# Shaping a minibinder against a Streptomyces nuclear transport factor 2 family protein

## The starting design

The target was a nuclear transport factor 2 family protein from Streptomyces, and the binder was a helical miniprotein of 65 residues. All structures and outcomes described here were computed rather than measured.

Target sequence: MKATAGRCGASSPETGRNSTADGAAADGPAAPSAYPPRRLDIVPRPPSLRRPGARTISLQAIGRRENEDGVTAEPRDVAVAYFNAWRSKRFDDLRLLLSDGTFSYSGPLAEIDNADECRDTLARLGGVMTDLVVERSFVSDADVVTFFTVHTSVASPNKVANWLHVEDGRITSIRAVYDAREMASI

Starting binder: SEERKRVIRILVSILKEWNLKITPEELRSEMLKRGVSRMTTSQVVFYLFVFPGPEVLPEVVRRYG

Predicted complex (target, then binder):
Amino acid sequence: MKATAGRCGASSPETGRNSTADGAAADGPAAPSAYPPRRLDIVPRPPSLRRPGARTISLQAIGRRENEDGVTAEPRDVAVAYFNAWRSKRFDDLRLLLSDGTFSYSGPLAEIDNADECRDTLARLGGVMTDLVVERSFVSDADVVTFFTVHTSVASPNKVANWLHVEDGRITSIRAVYDAREMASI
Amino acid sequence: SEERKRVIRILVSILKEWNLKITPEELRSEMLKRGVSRMTTSQVVFYLFVFPGPEVLPEVVRRYG
């Protein structure tokens, strides 16, 4: 039997770039790195969804973003950067768009409250993803809803509605709705 | 379930034949050739390569081989 082992030498290890695989459930799958399900903890409501957009800038927060022309990225631009990084499999860049503080993901397969785990799950999905095609986004204040399709080498195209909430140029919560049947455990 | 057992036997056979060095696309192709449905094949491939990912491959062979 011919060894096919050498065929898979192109893996992965680097920071989320280079894989050309497709995947469904873009935001969905929780990694079994098993951030343990919080013991019945209710997913925190994204605290900033109700923020009125107050412009109070604390002196402590200024140090975080002074390299950005002093301008906080708009929610639409953050969402565009998020999907561009994902489509390009630049997962370290994607991680920089996620909040280091409060963060949550909610979708059909899991609840994740660890931004590093979220990035790692998307990176593994990147291993089978062949394309990510944005159809349209809708923006209201700090919220961006994006309809897109994830194409993979291993399943049907997966249509997703994704809701990002953005505070101070960073994504604090993600909610995703999609048909998860092809990703479900057997 | 007999179908689940059949699928696991097919999966273990493929993994042993490829010496655990198989891509998601190759595994999908092999499972389809052996009569596993498209839905079940996708579910298995996602389990092994995305959630939780390929670290489980040796454990699957150990447990079910």
């Amino acid at each position: 039997m011919k060894a096919t082992a050498g065929r898979c030498g192109a893996s992965s290890p680097e920071t989320g770039r280079n894989s050309t695989a497709d995947g469904a459930a873009a935001d969905g799958p929780a990694a079994p790195s098993a951030y343990p399900p919080r013991r019945l903890d209710i997913v925190p409501r994204p605290p900033s969804l109700r923020r009125p957009g107050a412009r109070t800038i604390s002196l402590q927060a200024i140090g975080r973003r002074e390299n950005e022309d002093g301008v906080t990225a708009e929610p639409r631009d953050v969402a565009v950067a998020y999907f561009n990084a994902w489509r390009s499999k630049r997962f370290d860049d994607l991680r920089l768009l996620l909040s280091d503080g409060t963060f949550s993901y909610s979708g059909p397969l899991a609840e994740i409250d660890n931004a590093d785990e979220c990035r790692d799950t998307l990176a593994r999905l990147g291993g089978v993803m062949t394309d990510l095609v944005v159809e349209r986004s809708f923006v209201s204040d700090a919220d961006v809803v994006t309809f897109f399709t994830v194409h993979t080498s291993v399943a049907s195209p997966n249509k997703v509605a994704n809701w990002l909430h953005v505070e101070d140029g960073r994504i604090t919560s993600i909610r995703a709705v999609y048909d998860a049947r092809e990703m479900a455990s057997i | 379930s007999e179908e689940r057992k059949r699928v696991i036997r097919i999966l273990v056979s493929i993994l042993k034949e490829w010496n655990l060095k198989i891509t998601p696309e190759e595994l999908r192709s092999e499972m389809l050739k052996r009569g596993v449905s498209r839905m079940t094949t996708s579910q298995v491939v996602f389990y092994l390569f995305v959630f939780p990912g390929p670290e489980v491959l040796p454990e699957v062979v150990r447990r079910y081989g």

The binder sat on the target mainly through its third helix. Met39 and Gln43 lay along the target's C-terminal loop at Arg181 and Glu182, with Gln43 hydrogen bonding to the backbone of both and also touching Ala184 and Ile186. Binder Val44 met Ile186 too. Ser42, Val45 and Phe46 gathered around the target's Val154, while Val50 rested against a target helix at Arg124 and Leu125.

From the binder's second helix, Pro24 touched the target's Val128, Glu25 hydrogen bonded to Ser153, and Arg28 leaned on Val154.

Each round made one swap in the current lead, the best design up to that point.

## Round 1: V50D

The V50D variant was predicted to associate with the target far less readily than the starting design. Val50, in helix 3, had nestled against the target's Arg124 and Leu125 and formed a backbone hydrogen bond to Arg124. With aspartate there, the complex could not be modelled reliably. A nearby arginine might seem to invite an acid, but covering a leucine probably called for a nonpolar side chain. The swap was dropped.

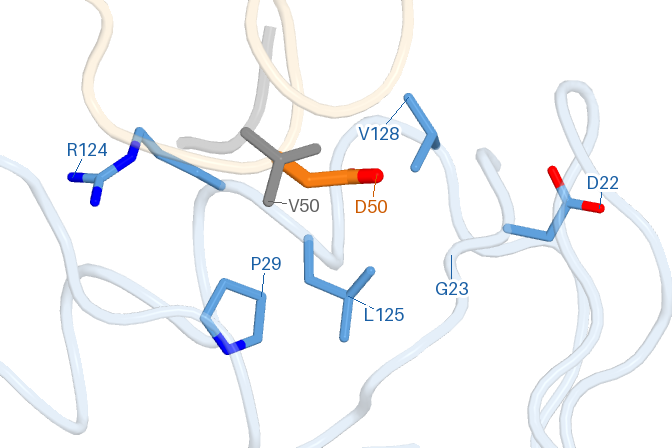
V50D laid onto the earlier pose near target Arg124, Leu125 and Val128, with the old side chain gray, the new one orange and target residues blue. These views use one predicted model apiece and draw its polar contacts as dashes; the text counts only contacts that most of the models share.

## Round 2: Q43E

In the computational screen, Q43E weakened binding severely and was rejected. Glutamate kept this helix 3 position's main-chain bond with the target's Glu182 but lost the hydrogen bond to the Arg181 backbone. The binder shifted, and its Val44 left Ile186, although its Phe51 reached Thr121. Glutamine's amide can donate a hydrogen bond to a backbone carbonyl, whereas a charged carboxylate cannot. That difference, perhaps with repulsion from Glu182, plausibly explained the loss.

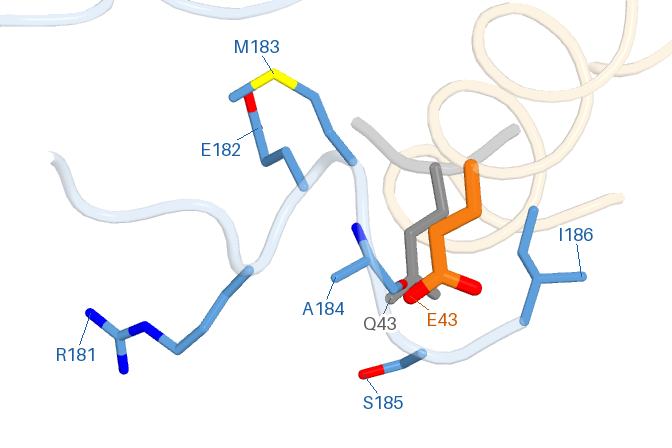
Q43E beside the target's Arg181 to Ile186.

## Round 3: F46E

Set against the starting design, F46E scored far worse for predicted binding. The Phe46 ring on helix 3 had bridged the target's Val154, Ala155 and Met183, and the glutamate variant found no dependable placement. Burying a charge costs it its surrounding water, and these nonpolar residues presumably offered nothing in return. Phenylalanine stayed.

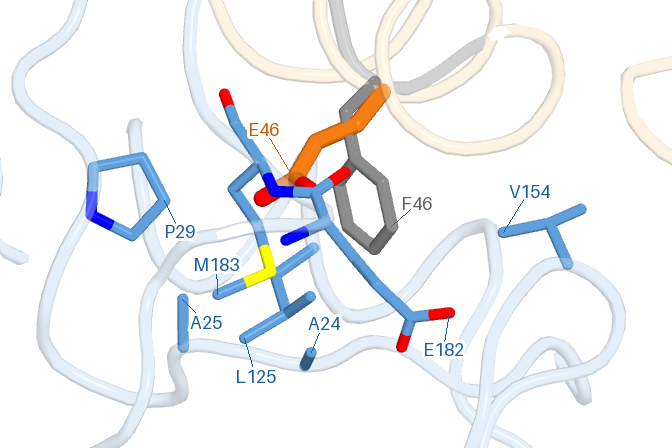
F46E laid onto the earlier pose near target Leu125, Val154 and Met183.

## Round 4: V56A

The modelled affinity of the V56A variant was higher than that of the starting design, and it became the current lead. Neither valine nor alanine at this helix 4 position made lasting contact with the target. The pose moved, however, and the binder's Arg4 came to rest on the target's Ile186. Any benefit was probably indirect. Alanine suits helices better than branched valine and may have let the binder settle differently.

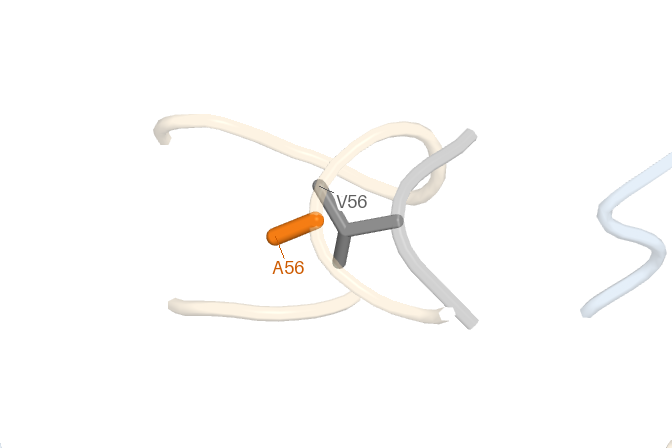
V56A with the old binder laid onto the new pose and no target residue close enough to draw.

## Round 5: P52I

With P52I, the binder was expected to associate much less readily than the current lead. Pro52, at the end of helix 3, had only grazed the target's Arg124, yet the isoleucine variant gave no trustworthy pose. So slight a contact did not explain the result. Proline restricts the backbone, and removing it may have disturbed the local shape in this design. The swap was set aside.

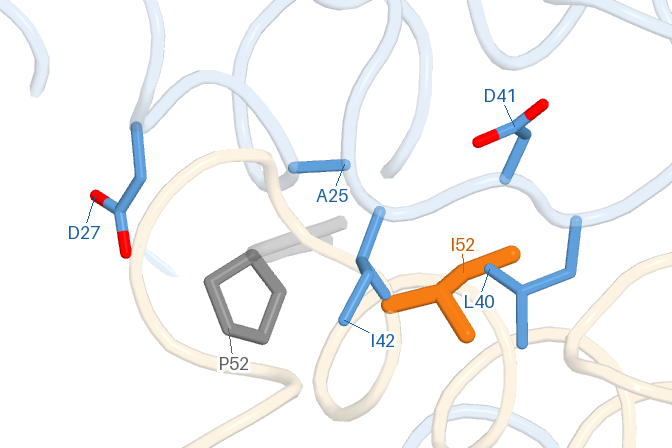
P52I laid onto the earlier pose near target Leu40, Asp41 and Ile42.

## Round 6: E26W

E26W was predicted to weaken binding greatly and was discarded. Glu26, in helix 2, had had no stable partner on the target. Tryptophan found the target's Pro29, but the binder moved and its Phe46 lost Ala155. The large ring may have bought a peripheral contact at the expense of the central fit.

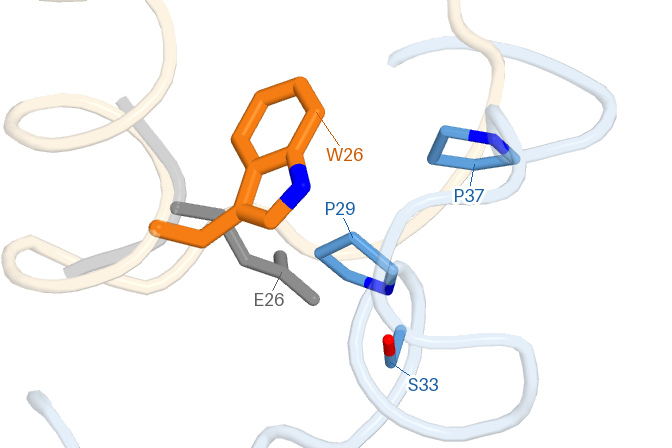
E26W near target Pro29, Ser33 and Pro37, with the old binder laid onto the new pose.

## Round 7: I22T

In computed binding, I22T and the current lead were about equivalent, so the lead stood. Ile22, in a binder loop, had made no consistent target contact, and threonine merely brushed the target's Val43. The pose shifted and the binder's Arg4 left Ile186, which suggested that this contact was dispensable.

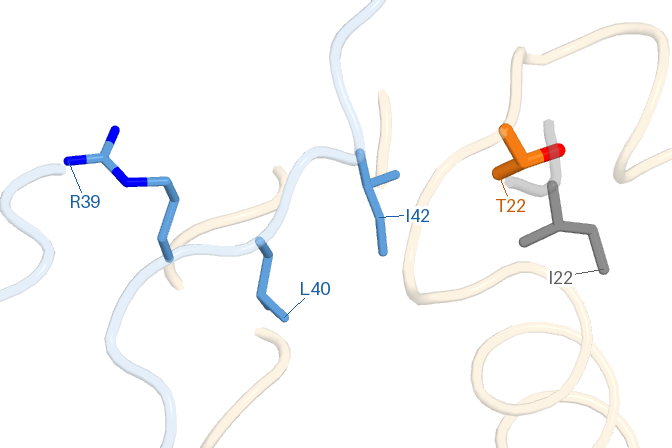
I22T near target Arg39, Leu40 and Ile42.

## Round 8: Y47Q

The Y47Q variant's predicted affinity exceeded that of the current lead, and the swap was carried forward alongside V56A. Tyr47, on helix 3, had only skimmed the target's Ser185 and Ile186. In an adjusted pose, glutamine lay against Ser185 and hydrogen bonded to the Ala184 backbone. A flexible, neutral side chain may have fitted beside this loop more easily than a bulky ring, with the hydrogen bond as one possible contribution.

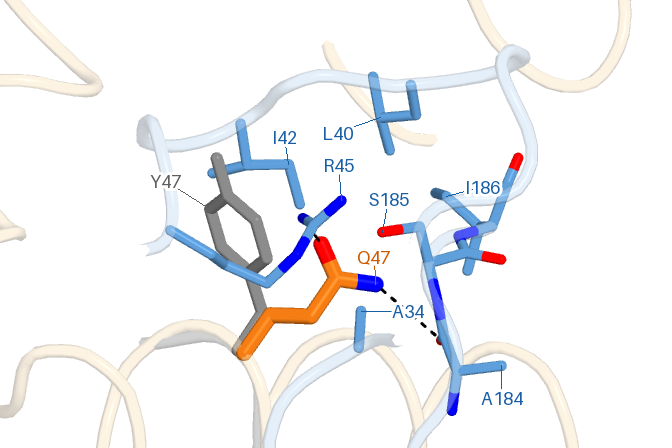
Y47Q near target Ala184, Ser185 and Ile186, with the old binder laid onto the new pose.

## Round 9: V50Q

The V50Q variant was modelled as associating far less readily than the current lead and was dropped. Val50 had still been touching the target's Leu125 and bonding through its backbone to Arg124. Glutamine, like aspartate, left no credible pose. Since glutamine is neutral, charge alone could not account for both results. The site more likely needed a compact, nonpolar side chain.

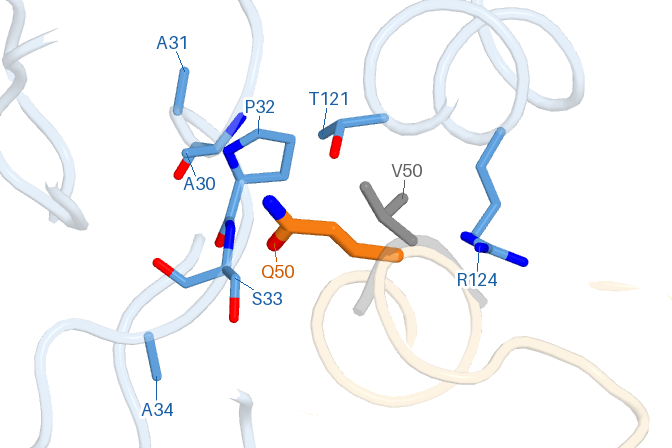
V50Q laid onto the earlier pose near target Thr121 and Arg124.

## Round 10: R4F

The screen predicted essentially unchanged binding for R4F, which was not adopted. Arg4, in helix 1, had leaned on the target's Ile186, and phenylalanine did the same after a shift in pose. Either an arginine's carbon chain or an aromatic ring could apparently supply this contact.

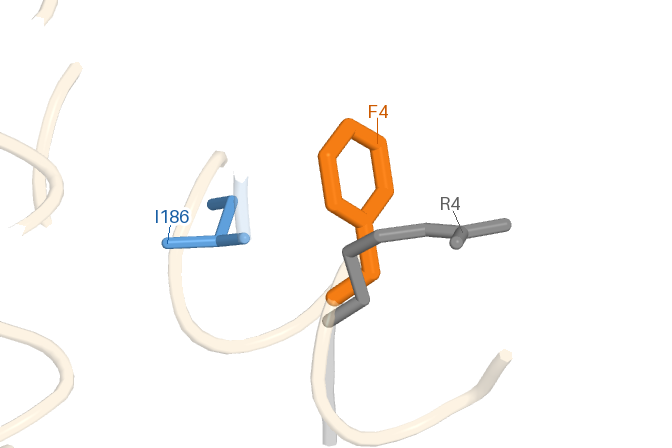
R4F beside target Ile186, with the old binder laid onto the new pose.

## Round 11: R63Q

Compared with the current lead, R63Q came out level in predicted binding, and arginine was retained. Neither residue at this helix 4 position held on to the target. The pose moved, but the charge seemed to matter little in this design.

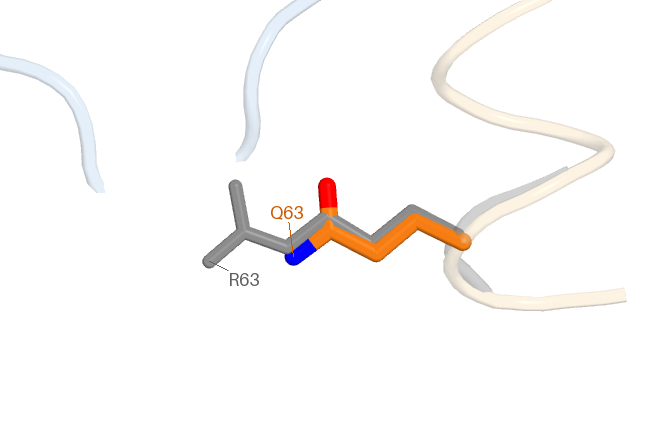
R63Q with the old binder laid onto the new pose and no target residue within drawing range.

## Round 12: M39G

The computed affinity of M39G was lower than that of the current lead, so methionine stayed. Met39, in helix 3, had lain across the target's Arg181 and Glu182. Glycine lost both contacts, and the binder shifted. Even charged residues have carbon stretches that a methionine can cover. Losing that cover probably hurt, and glycine may also have loosened the helix.

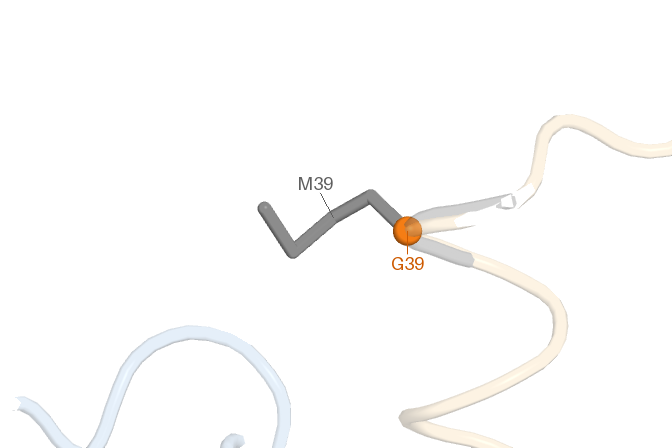
M39G with the old binder laid onto the new pose and no target residue near enough to show.

## Round 13: F51K

The F51K variant was predicted to associate about as readily as the current lead and was not kept. Phe51, on helix 3, had touched the target's Ala30 and Thr121, whereas lysine only brushed Leu109 and Arg124. As the pose changed, binder Ser42 gained Ala155, while Phe46 lost both Val154 and Ala155. Position 51 apparently had room for a flexible, charged side chain.

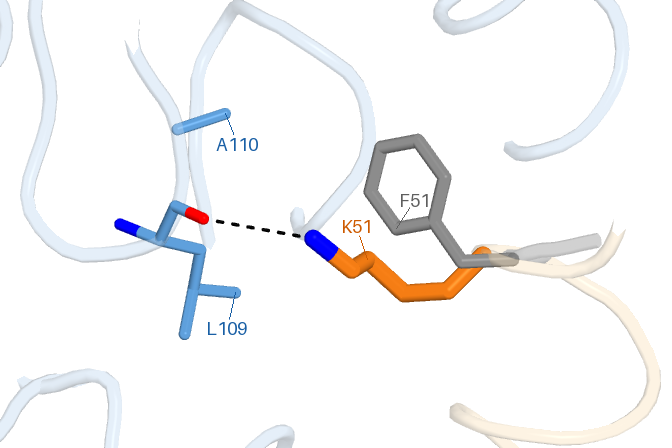
F51K near target Leu109 and Ala110, with the old binder laid onto the new pose.

## Round 14: Q47M

In the calculations, Q47M left binding much as it was, and glutamine remained. Methionine gave up the hydrogen bond to the target's Ala184 and the contact with Ser185, and binder Gln43 lost Ala184. In the shifted pose, however, binder Leu15, Lys21 and Ile22 engaged the target at Arg39 and Leu40. These contacts may have compensated, or glutamine's hydrogen bond may have mattered less than being slender and uncharged.

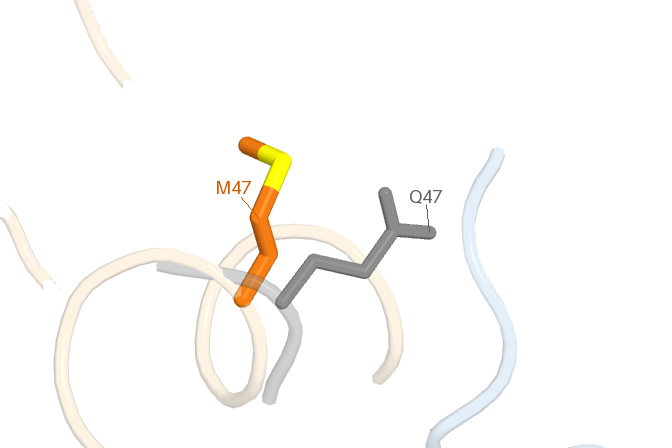
Q47M with the old binder laid onto the new pose and no target residue close enough to draw.

## Round 15: P52I

Measured against the current lead by prediction, P52I bound better and joined V56A and Y47Q. Where proline had scarcely reached the target's Arg124, isoleucine now sat against Val43, a natural hydrophobic pairing. The pose shifted, and binder Phe51 gained the target's Arg7.

The same swap had fared very poorly in round 5, and the only sequence difference was Y47Q. Replacing the tyrosine may have allowed an arrangement in which isoleucine could reach its partner. A swap's value can depend on the residues around it.

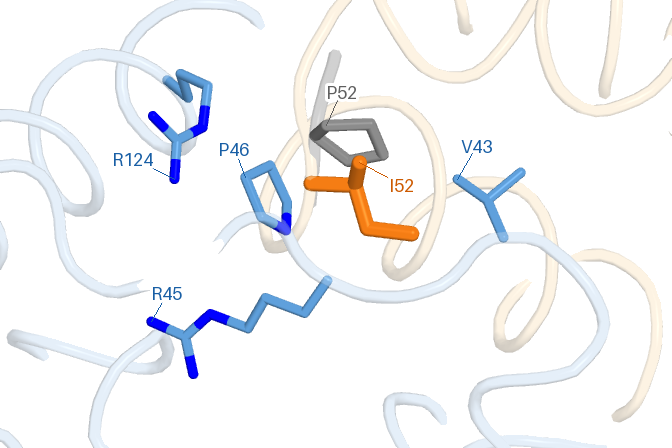
P52I near target Val43, Arg45, Pro46 and Arg124.

## Round 16: F51H

The F51H variant's expected affinity was about that of the current lead, which stayed in place. Phe51 had by now been resting on the target's Ala5 and Arg7, with a backbone hydrogen bond to Arg124. Histidine kept that bond and exchanged the packing for a hydrogen bond to the Met183 backbone, while binder Gln47 lost its own bond there and its contact with Ala184. In the altered pose, binder Arg4 moved from Ile186 to the backbone of Leu40 and Asp41, and binder Leu11 met Ile42. Gains and losses appeared to cancel.

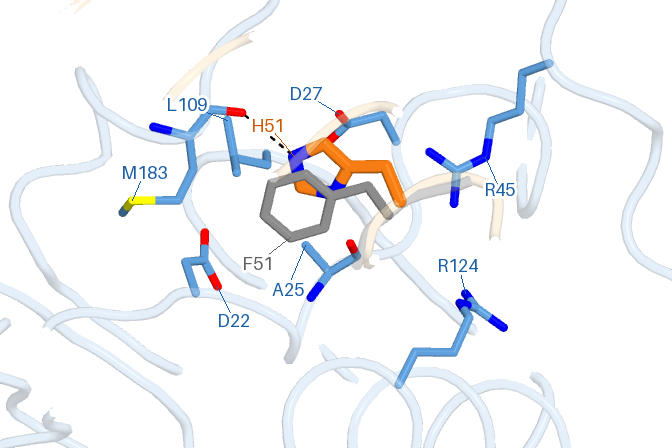
F51H near target Leu109, Arg124 and Met183.

## Round 17: F51L

The F51L variant was computed to associate about as readily as the current lead and was not taken up. Leucine preserved the backbone bond to the target's Arg124 and touched Pro13 and Glu14 instead of Ala5 and Arg7. Binder Phe46 lost Val154 and Ala155. With lysine, histidine and leucine all tolerated, position 51 seemed to have little side-chain preference.

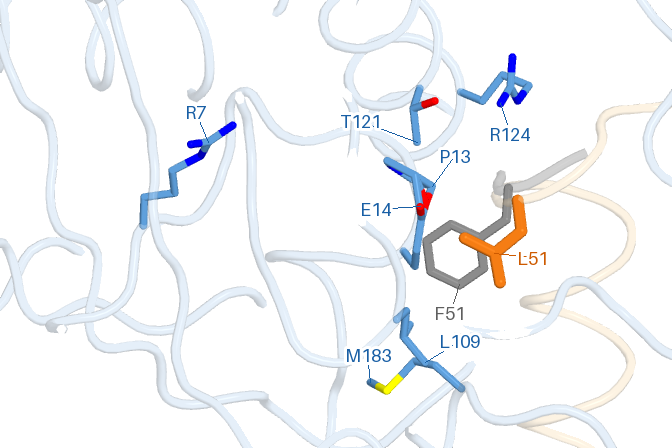
F51L near target Arg7, Pro13, Glu14 and Arg124.

## Round 18: Q47K

The screen predicted much weaker binding for Q47K, and it was rejected. In the current lead, Gln47 had hydrogen bonded to the target's Met183 backbone and touched Ala184 and Ser185. Lysine made only glancing contact with Ser185. The pose shifted, taking binder Arg4 off Ile186 and Phe51 off Arg7. Because methionine had been tolerated without a hydrogen bond, albeit in an earlier lead, the positive charge was the likelier problem, perhaps through its nearness to the target's Arg7.

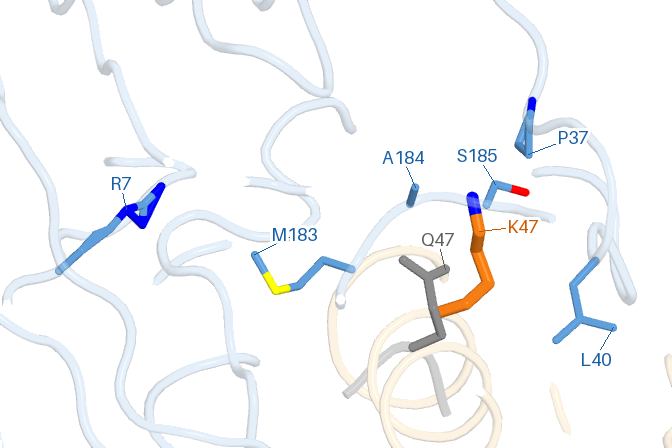
Q47K near target Arg7, Met183, Ala184 and Ser185.

## The resulting design

The best design overall carried V56A, Y47Q and P52I. It was predicted to bind far better than the starting design, and its interface was modelled with confidence.

Final binder: SEERKRVIRILVSILKEWNLKITPEELRSEMLKRGVSRMTTSQVVFQLFVFIGPEALPEVVRRYG

The original footprint of helices 2 and 3 largely survived. In addition, binder Arg4 and Val7 met the target's Ile186, and Ile52, Glu59 and Val60 clustered on Val43. Binder Arg63 touched Pro44, and Tyr64 lay against Ile42 and hydrogen bonded to its backbone.

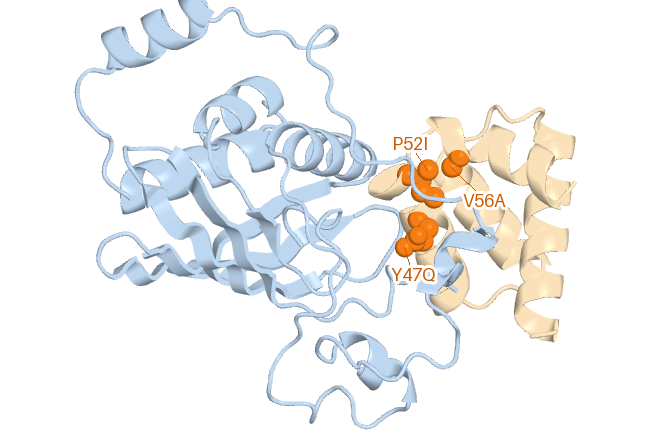
The final complex, with the target pale blue, the binder pale orange and the side chains that differ from the start shown as orange spheres.

## What this target wants from a binder

The predictions favored an interface carried by the binder's third helix. They favored a compact nonpolar residue at position 50 against the target's Leu125, and phenylalanine over an acid at 46, facing Val154, Ala155 and Met183. Along the target's C-terminal loop, they favored methionine's packing at 39, glutamine's amide at 43, and a flexible, neutral residue such as glutamine or methionine at 47.

Alanine at 56 was favored without touching the target. Isoleucine at 52, against the target's Val43, was favored only once glutamine had replaced tyrosine at 47. Binder positions 4, 22, 51 and 63 tolerated the alternatives tried.

The predictions disfavored acids at 43, 46 and 50, glutamine at 50, lysine at 47, glycine at 39 and tryptophan at 26. Overall, they favored covering the target's hydrophobic patches with nonpolar side chains and meeting its C-terminal backbone with uncharged ones.